User: How does a binder grip a patch where lysines and glutamates surround a few nonpolar side chains, next to exposed backbone? The target is a heavy metal-associated domain superfamily protein from sunflower, Helianthus annuus, and the binder is a nanobody.

Target sequence: MLQKKIVINIQTNCEKCRTEAMKAAAKALGVNSVEVQGEDKKRMVVIGEGVDAAALTKLVRKKIKNASLEMVQQL

Starting nanobody: QVQLQESGGGLVQAGGSLRLSCAASGTLDNVLFRGWYRQAPGKEREFVATIDSDGRLNYADSVKGRFTISRDNAKNTVYLQMNSLKPEDTAVYYCAVLIDNGGAHLYWGQGTQVTVSS

A model of the two together, with the target as the first chain:
């Protein structure tokens, strides 16, 4: 069963906004895990099966307006 | 570390009701939400209902008005009351918790089958 790794750039200083974005991403169809990476916490990494990266990015943008899709990698 | 155990699944006629329970054991710190997901054969696992650490409730559109999530913090348990069940609600239901522990990760129970017959 193949999973995707999706990396979304999240440029915000708002910790509450990052938390809300993680919760929203976790509810997207097919998502198995959500992580914020880096010392600056500017990258959200999502792992899942059948995840629509564009739809996921739109959900994250509802919480962090400037979020942008950085990478999609088949695992 | 965290262990989740679902119960309450079964076979029910359309229009009927079921109540699912999920007991948690082990370390349950830094919870962002607890809730329920489901997976029907041939489909991706989908969110059903969550309750945030601050008590905020969220429901998938397909279950709003029919399902109610609740919790009992003393028993470390969350519940899903499912009313007006439809055949399309047939799925394996998974208890889930989102924990922020140096990264946010979803943890899953073993699943309980819910089958709604017409």
């Amino acid at each position: 069963m193949l999973q995707k790794k999706i990396v979304i750039n999240i440029q915000t200083n708002c910790e509450k906004c990052r938390t809300e974005a993680m919760k929203a991403a976790a509810k997207a169809l097919g998502v198995n895990s959500v992580e914020v990476q880096g010392e600056d916490k500017k990258r959200m990494v999502v792992i899942g099966e059948g995840v629509d990266a564009a739809a996921l990015t739109k959900l994250v943008r509802k919480k962090i307006k400037n979020a942008s899709l950085e990478m999609v990698q088949q695992l | 570390q965290v262990q989740l155990q679902e119960s309450g699944g079964g076979l029910v006629q359309a229009g009927g009701s079921l109540r699912l329970s999920c007991a948690a054991s082990g370390t349950l710190d830094n919870v962002l939400f607890r809730g329920w997901y489901r997976q029907a054969p041939g489909k991706e696992r989908e969110f059903v209902a969550t309750i945030d650490s601050d008590g905020r409730l969220n429901y998938a559109d397909s279950v709003k008005g029919r399902f109610t999530i609740s919790r009992d913090n003393a028993k470390n348990t969350v519940y899903l009351q499912m009313n007006s069940l439809k055949p399309e609600d047939t799925a394996v239901y998974y208890c889930a918790v989102l924990i922020d522990n140096g990264g946010a990760h979803l943890y899953w129970g073993q699943g309980t089958q819910v089958t709604v017959s017409s």

Model: It has to pay for displacing water, whether by pairing charges, covering nonpolar surface or forming hydrogen bonds. The starting design lies against the target helix bearing Lys23, Ala26 and Lys27 and reaches the neighbouring loop and strand. All structures and outcomes here are model predictions, untested by experiment.

Each round is compared with the parent sequence, meaning the best design so far. Numbering is sequential along each chain and follows no antibody scheme.

User: Leu98, in the binder's CDR3 loop, rests against target Lys23 and Ala26. What would you expect from p.Leu98Gly?

Model: Expect much weaker binding. Glycine makes no lasting contact, and binder Phe33 also loses touch with target Lys27. Removing the side chain probably leaves a gap over the helix and makes the loop more flexible. Leucine stays.

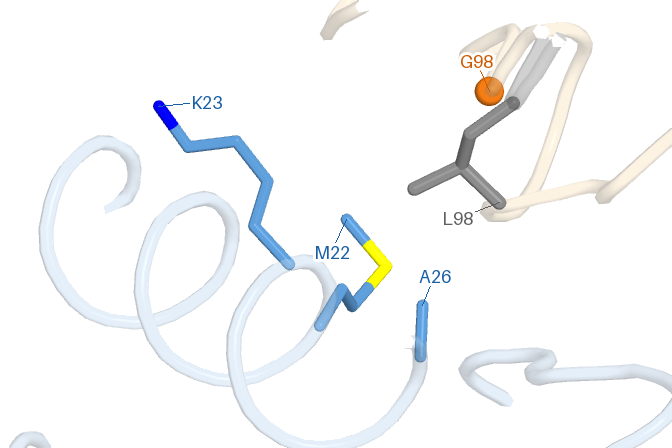
The p.Leu98Gly site, with the old side chain in gray, the new residue in orange and target Met22, Lys23 and Ala26 in blue. The close-ups each come from a single predicted structure, whose polar contacts are dashed; a bond that most other predictions lack is treated as absent in the text.

User: Further along CDR3, Leu106 lies against target Asn32. How would you characterise p.Leu106Met?

Model: Neutral, with predicted binding about the same. Methionine contacts target Ser33, while binder Leu98 loses target Ala26. One flexible, nonpolar side chain seems able to stand in for another, but the mutation is not kept.

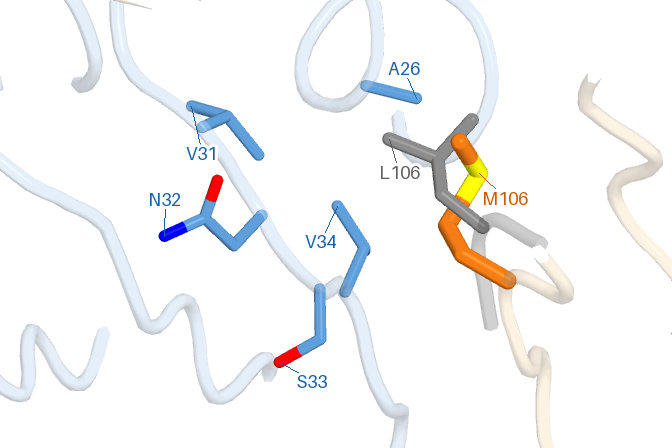
The p.Leu106Met site with target Ala26 and Val31 through Val34.

User: Asp29, in CDR1, has no stable contact with the target. Is p.Asp29Phe predicted to improve on the parent sequence?

Model: No, the two are roughly equal, so aspartate stays. Phenylalanine finds no partner either, and a large hydrophobic ring presumably adds little when the target is out of reach.

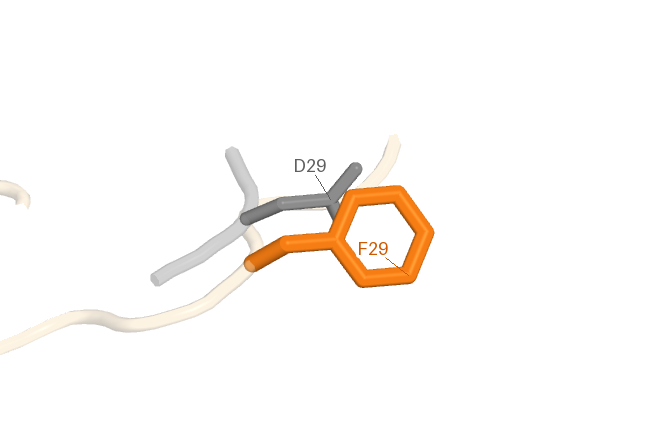
The p.Asp29Phe site, with no target residue near enough to draw.

User: Suppose p.Leu106Gln replaces the binder leucine that touches target Asn32. What happens?

Model: Binding is predicted to weaken sharply, and the mutation is dropped. The variant has no reliable placement on the target, so its contacts cannot be read. Since the similarly sized methionine is tolerated, the likely problem is polarity: an amide is costly to shield from water unless it finds hydrogen-bond partners.

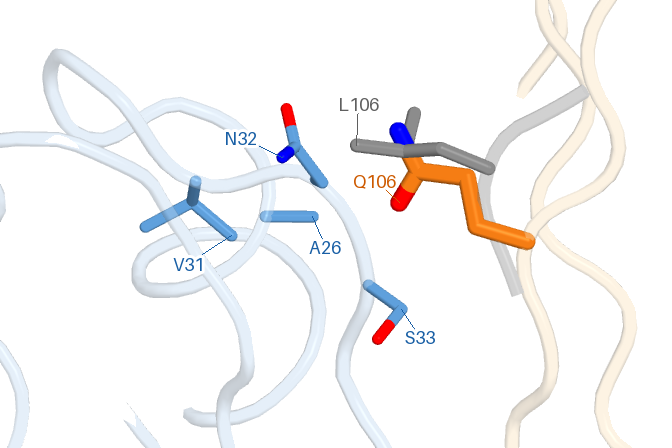
The p.Leu106Gln site with target Ala26, Val31, Asn32 and Ser33.

User: Phe33, in CDR1, spans target Lys23, Ala26 and Lys27. Does p.Phe33Val raise, lower or preserve binding?

Model: It lowers predicted binding. Valine reaches only target Lys23. Binder Thr50 stops packing against target Lys27, and binder Leu98 trades target Ala26 for Met22. Valine may fit the helix less well in this sequence, so phenylalanine remains.

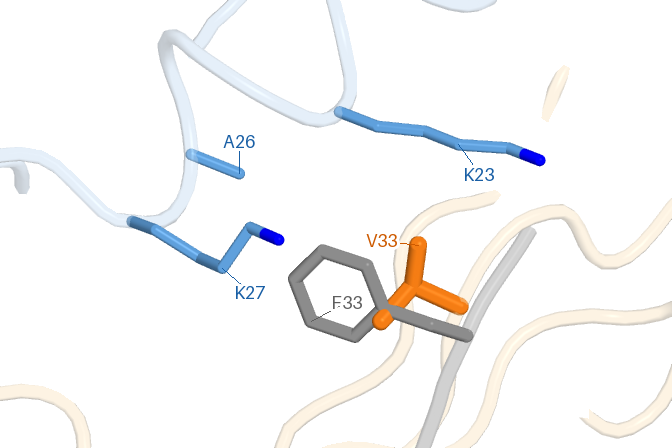
The p.Phe33Val site with target Lys23, Ala26 and Lys27.

User: Asp52, in CDR2, forms a salt bridge with target Lys23. Does p.Asp52Tyr do anything to binding?

Model: Yes, it greatly weakens it in the model, which can no longer place the binder with confidence. Tyrosine removes the charge that pairs with the lysine and adds a bulky ring. Either could be responsible, and this round cannot separate them. Aspartate stays.

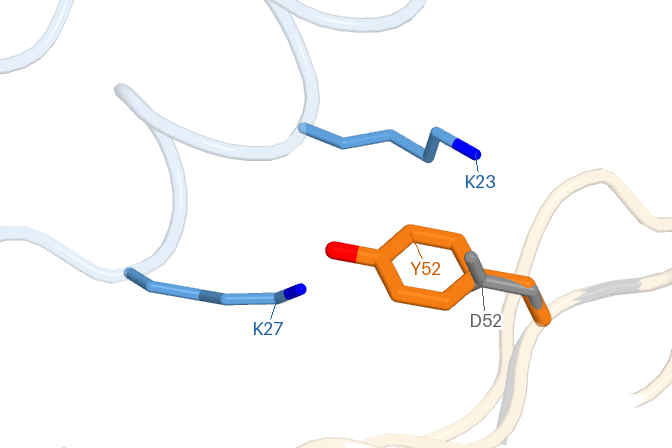
The p.Asp52Tyr variant laid onto the parent's pose, with target Lys23 and Lys27.

User: Asn58, also in CDR2, only grazes target Lys27. What should I expect from p.Asn58Ala?

Model: Expect roughly unchanged binding. Alanine is just as marginal a neighbour for the lysine, which suggests that the asparagine's amide contributes little. The parent sequence stands.

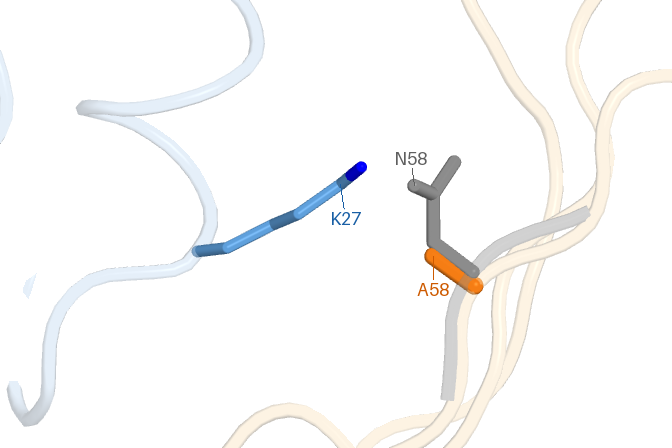
The p.Asn58Ala site with target Lys27.

User: Binder Arg56, in the same loop, makes a salt bridge with target Glu20 but sits near the positive charge of target Lys23. What is the effect of p.Arg56Tyr?

Model: The predicted effect is neutral, and arginine stays. Tyrosine holds no steady contact. Losing an attraction and a repulsion together may cancel out, or both may be weak to begin with.

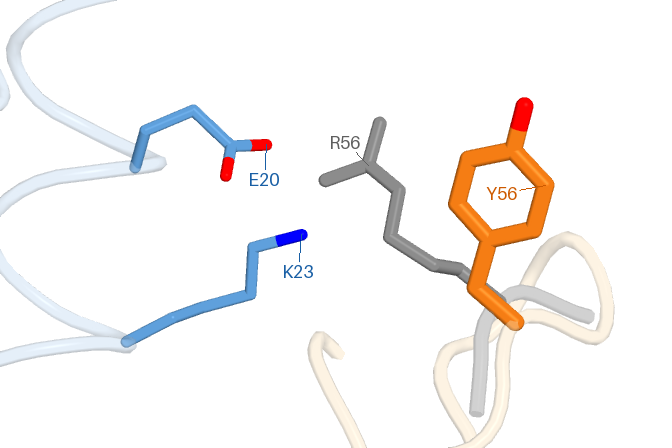
The p.Arg56Tyr site with target Glu20 and Lys23.

User: Return to binder Phe33, which covers target Lys23, Ala26 and Lys27. Is p.Phe33Leu an improvement?

Model: Yes, a predicted improvement, and this variant becomes the parent sequence. Leucine contacts only target Lys23, and binder Leu98 loses target Ala26. The contacts do not explain the gain, since valine has similar losses and fares worse. Leucine's shape may simply sit more comfortably here.

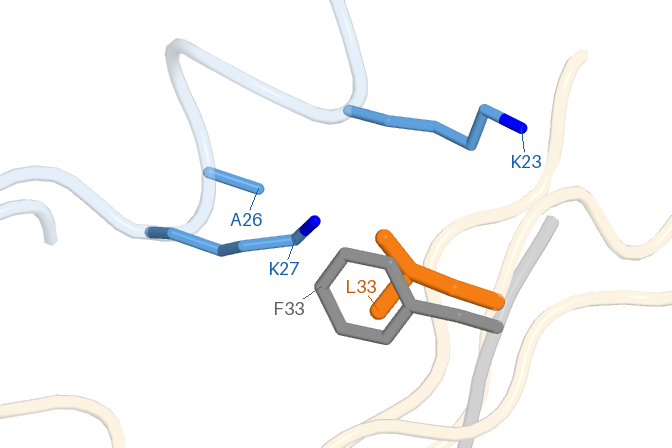
The p.Phe33Leu site with target Lys23, Ala26 and Lys27.

User: In this new parent, CDR3 Gly102 just brushes target Val36. What happens if p.Gly102Ser is introduced?

Model: Little change is predicted. Serine has no persistent target contact, and although framework Arg45 gains a hydrogen bond to target Asn32, no clear benefit follows. The position appears peripheral, and glycine is retained.

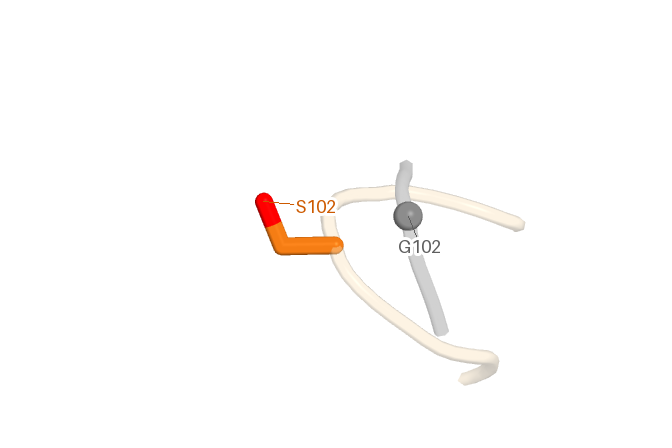
The p.Gly102Ser site, with no target residue near enough to draw.

User: Binder Leu106 now rests against target Ser33. Consider p.Leu106Arg: does binding rise, fall or hold?

Model: Modelled binding falls steeply, and no trustworthy arrangement of the complex emerges. Arginine is long and charged, but the smaller, neutral glutamine also does badly, whereas methionine is tolerated. Together these suggest that the position needs a nonpolar side chain, even though its target neighbour is polar. Leucine stays.

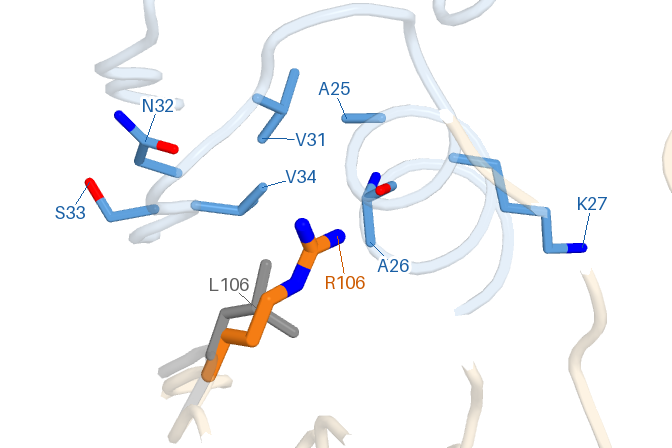
The p.Leu106Arg variant laid onto the parent's pose, with target Ala25 through Lys27 and Val31 through Val34.

User: Binder Asn58 still makes only glancing contact with target Lys27. Does p.Asn58Asp make any difference?

Model: Yes, it strengthens predicted binding and joins Leu33 in the parent sequence. Aspartate forms a salt bridge with target Lys27. Binder Leu33 now reaches that lysine too, while binder His105 loses contact with target Glu35. Aspartate is nearly the same shape as asparagine, and alanine makes no difference in the earlier parent, so the negative charge is the likely source of the gain.

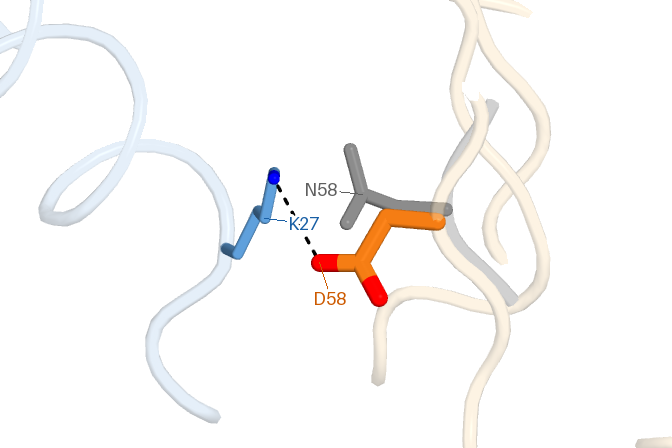
The p.Asn58Asp site with target Lys27.

User: With Leu33 and Asp58 in the binder, its Leu106 still touches target Ser33. What would you expect from p.Leu106Met now?

Model: Expect about the same binding again. Methionine keeps target Ser33 and also reaches Ala26, without a clear advantage. Nonpolar character seems to matter more than the choice between these two side chains, and leucine remains.

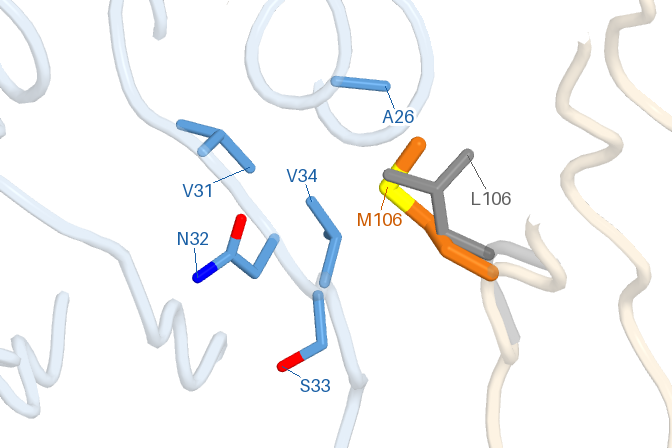
The p.Leu106Met site in the current parent, with target Ala26 and Val31 through Val34.

User: Binder Leu33 lies against target Lys23 and Lys27. How would you characterise the reversion p.Leu33Phe?

Model: Unfavourable: predicted binding suffers, so leucine stays. The ring touches both lysines and target Ala26. Binder Thr50 regains a hydrogen bond to target Lys27, binder Ala104 regains a backbone hydrogen bond to target Val34, and binder Leu98 shifts from target Met22 to Ala26.

However, framework Trp108 loses both its packing against target Asn32 and its hydrogen bond to that residue's backbone. The ring may seat the binder differently, gaining contacts in one place at a cost in another. Leucine is favoured over phenylalanine in both backgrounds.

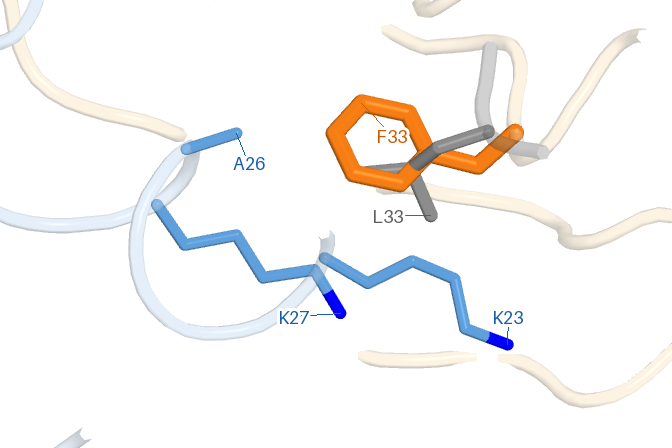
The p.Leu33Phe site with target Lys23, Ala26 and Lys27.

User: Binder Arg56 now sits near two like charges, target Lys16 and Lys23. Is p.Arg56Met predicted to beat the parent sequence?

Model: No, it is roughly equal and is not adopted. Methionine removes the repulsion but makes no stable contact. As with tyrosine, the result suggests that this charge matters little, perhaps because water screens it.

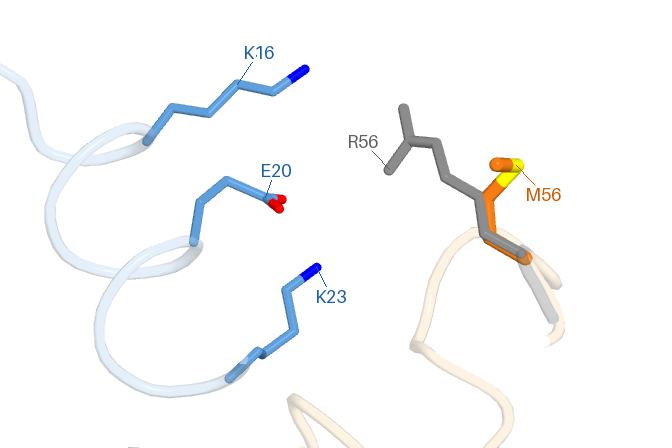
The p.Arg56Met site with target Lys16, Glu20 and Lys23.

User: Suppose p.Leu33Thr replaces the binder leucine touching target Lys23 and Lys27. What happens to binding?

Model: Very little, according to the prediction, and leucine is retained. Threonine keeps only target Lys23. Binder Asp58 gains packing against target Lys27 as binder Thr50 loses it, binder Leu98 loses target Met22, and binder Arg45 gains a hydrogen bond to target Asn32.

Threonine resembles valine in shape, so size alone cannot explain this position. Binder Asp58 may compensate by holding the lysine, but valine appears only in the earlier background, which leaves that uncertain.

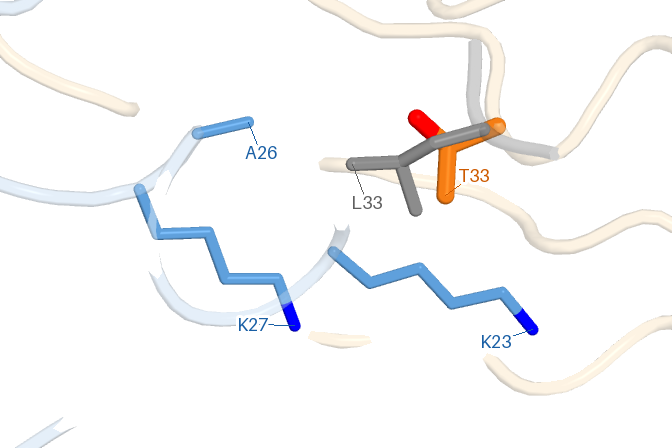
The p.Leu33Thr site with target Lys23, Ala26 and Lys27.

User: Next door in CDR1, Leu32 contacts target Thr19 and Lys23. Does p.Leu32Val raise, lower or preserve binding?

Model: It preserves predicted binding. The shorter valine keeps only target Thr19. Meanwhile, binder Asp100 gains a hydrogen bond to that threonine and a contact with target Met22, and binder Arg45 bonds to target Asn32. These adjustments may offset the lost packing. The parent sequence is unchanged.

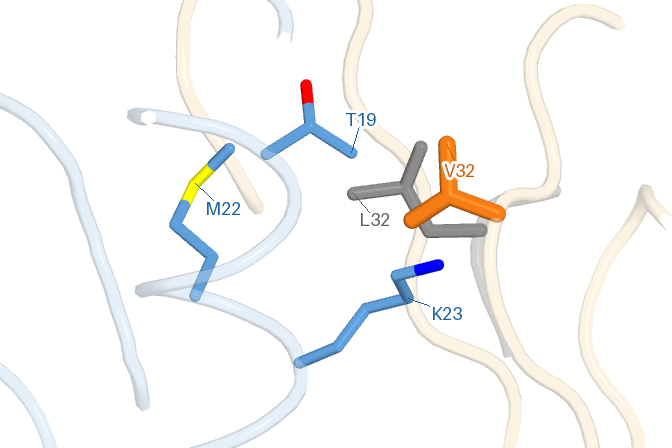
The p.Leu32Val site with target Thr19, Met22 and Lys23.

User: Asp100, in CDR3, is close to another negative charge, target Glu15. Does p.Asp100Pro affect binding at all?

Model: Not really; it is computed to be neutral and is not carried forward. Proline has no lasting target contact, and the hydrogen bond from binder Arg45 to target Asn32 appears again. The loop seems to tolerate the stiffer residue, and the repulsion is probably minor.

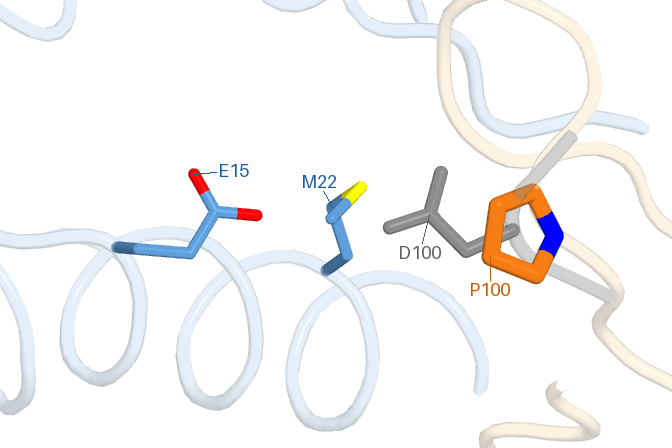
The p.Asp100Pro site with target Glu15 and Met22.

User: Which design comes out best overall?

Model: The one carrying p.Phe33Leu and p.Asn58Asp. It is predicted to bind better than the start, and its interface is modelled with confidence.

Final nanobody: QVQLQESGGGLVQAGGSLRLSCAASGTLDNVLLRGWYRQAPGKEREFVATIDSDGRLDYADSVKGRFTISRDNAKNTVYLQMNSLKPEDTAVYYCAVLIDNGGAHLYWGQGTQVTVSS

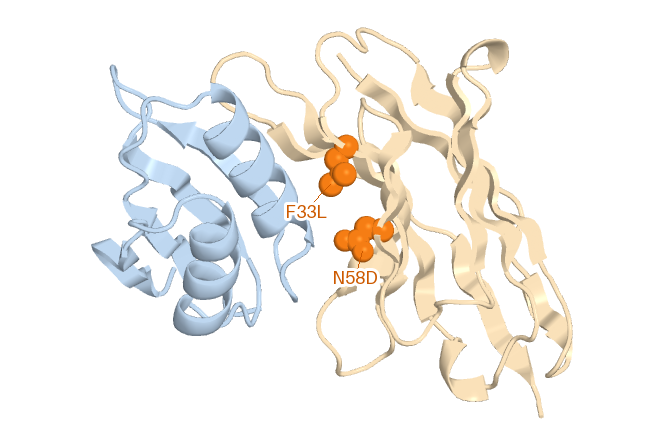
The whole final complex, with the target in pale blue, the binder in pale orange and the side chains from p.Phe33Leu and p.Asn58Asp as orange spheres.

User: What does this target want from a binder?

Model: The predictions favour carboxylates facing the helix lysines, with binder Asp52 paired to target Lys23 and binder Asp58 to target Lys27. Beside them, they favour nonpolar packing: binder Leu98 over target Met22 and Lys23, and leucine or methionine at binder position 106 beside the strand. At binder position 33, leucine is preferred to phenylalanine and valine, though threonine matches it when Asp58 is present.

The final model also has binder Tyr37, Arg45, Gly103 and Trp108 hydrogen-bonding to the target backbone at Ala26, Gly30, Val36 and Asn32, respectively, although no round probes their importance. The substitutions tried at binder positions 29, 32, 56, 100 and 102 make little difference.

In the binder, the predictions argue against glycine at 98, tyrosine in place of Asp52, and glutamine or arginine at 106. They favour matching the local charge and polarity over simply adding contacts.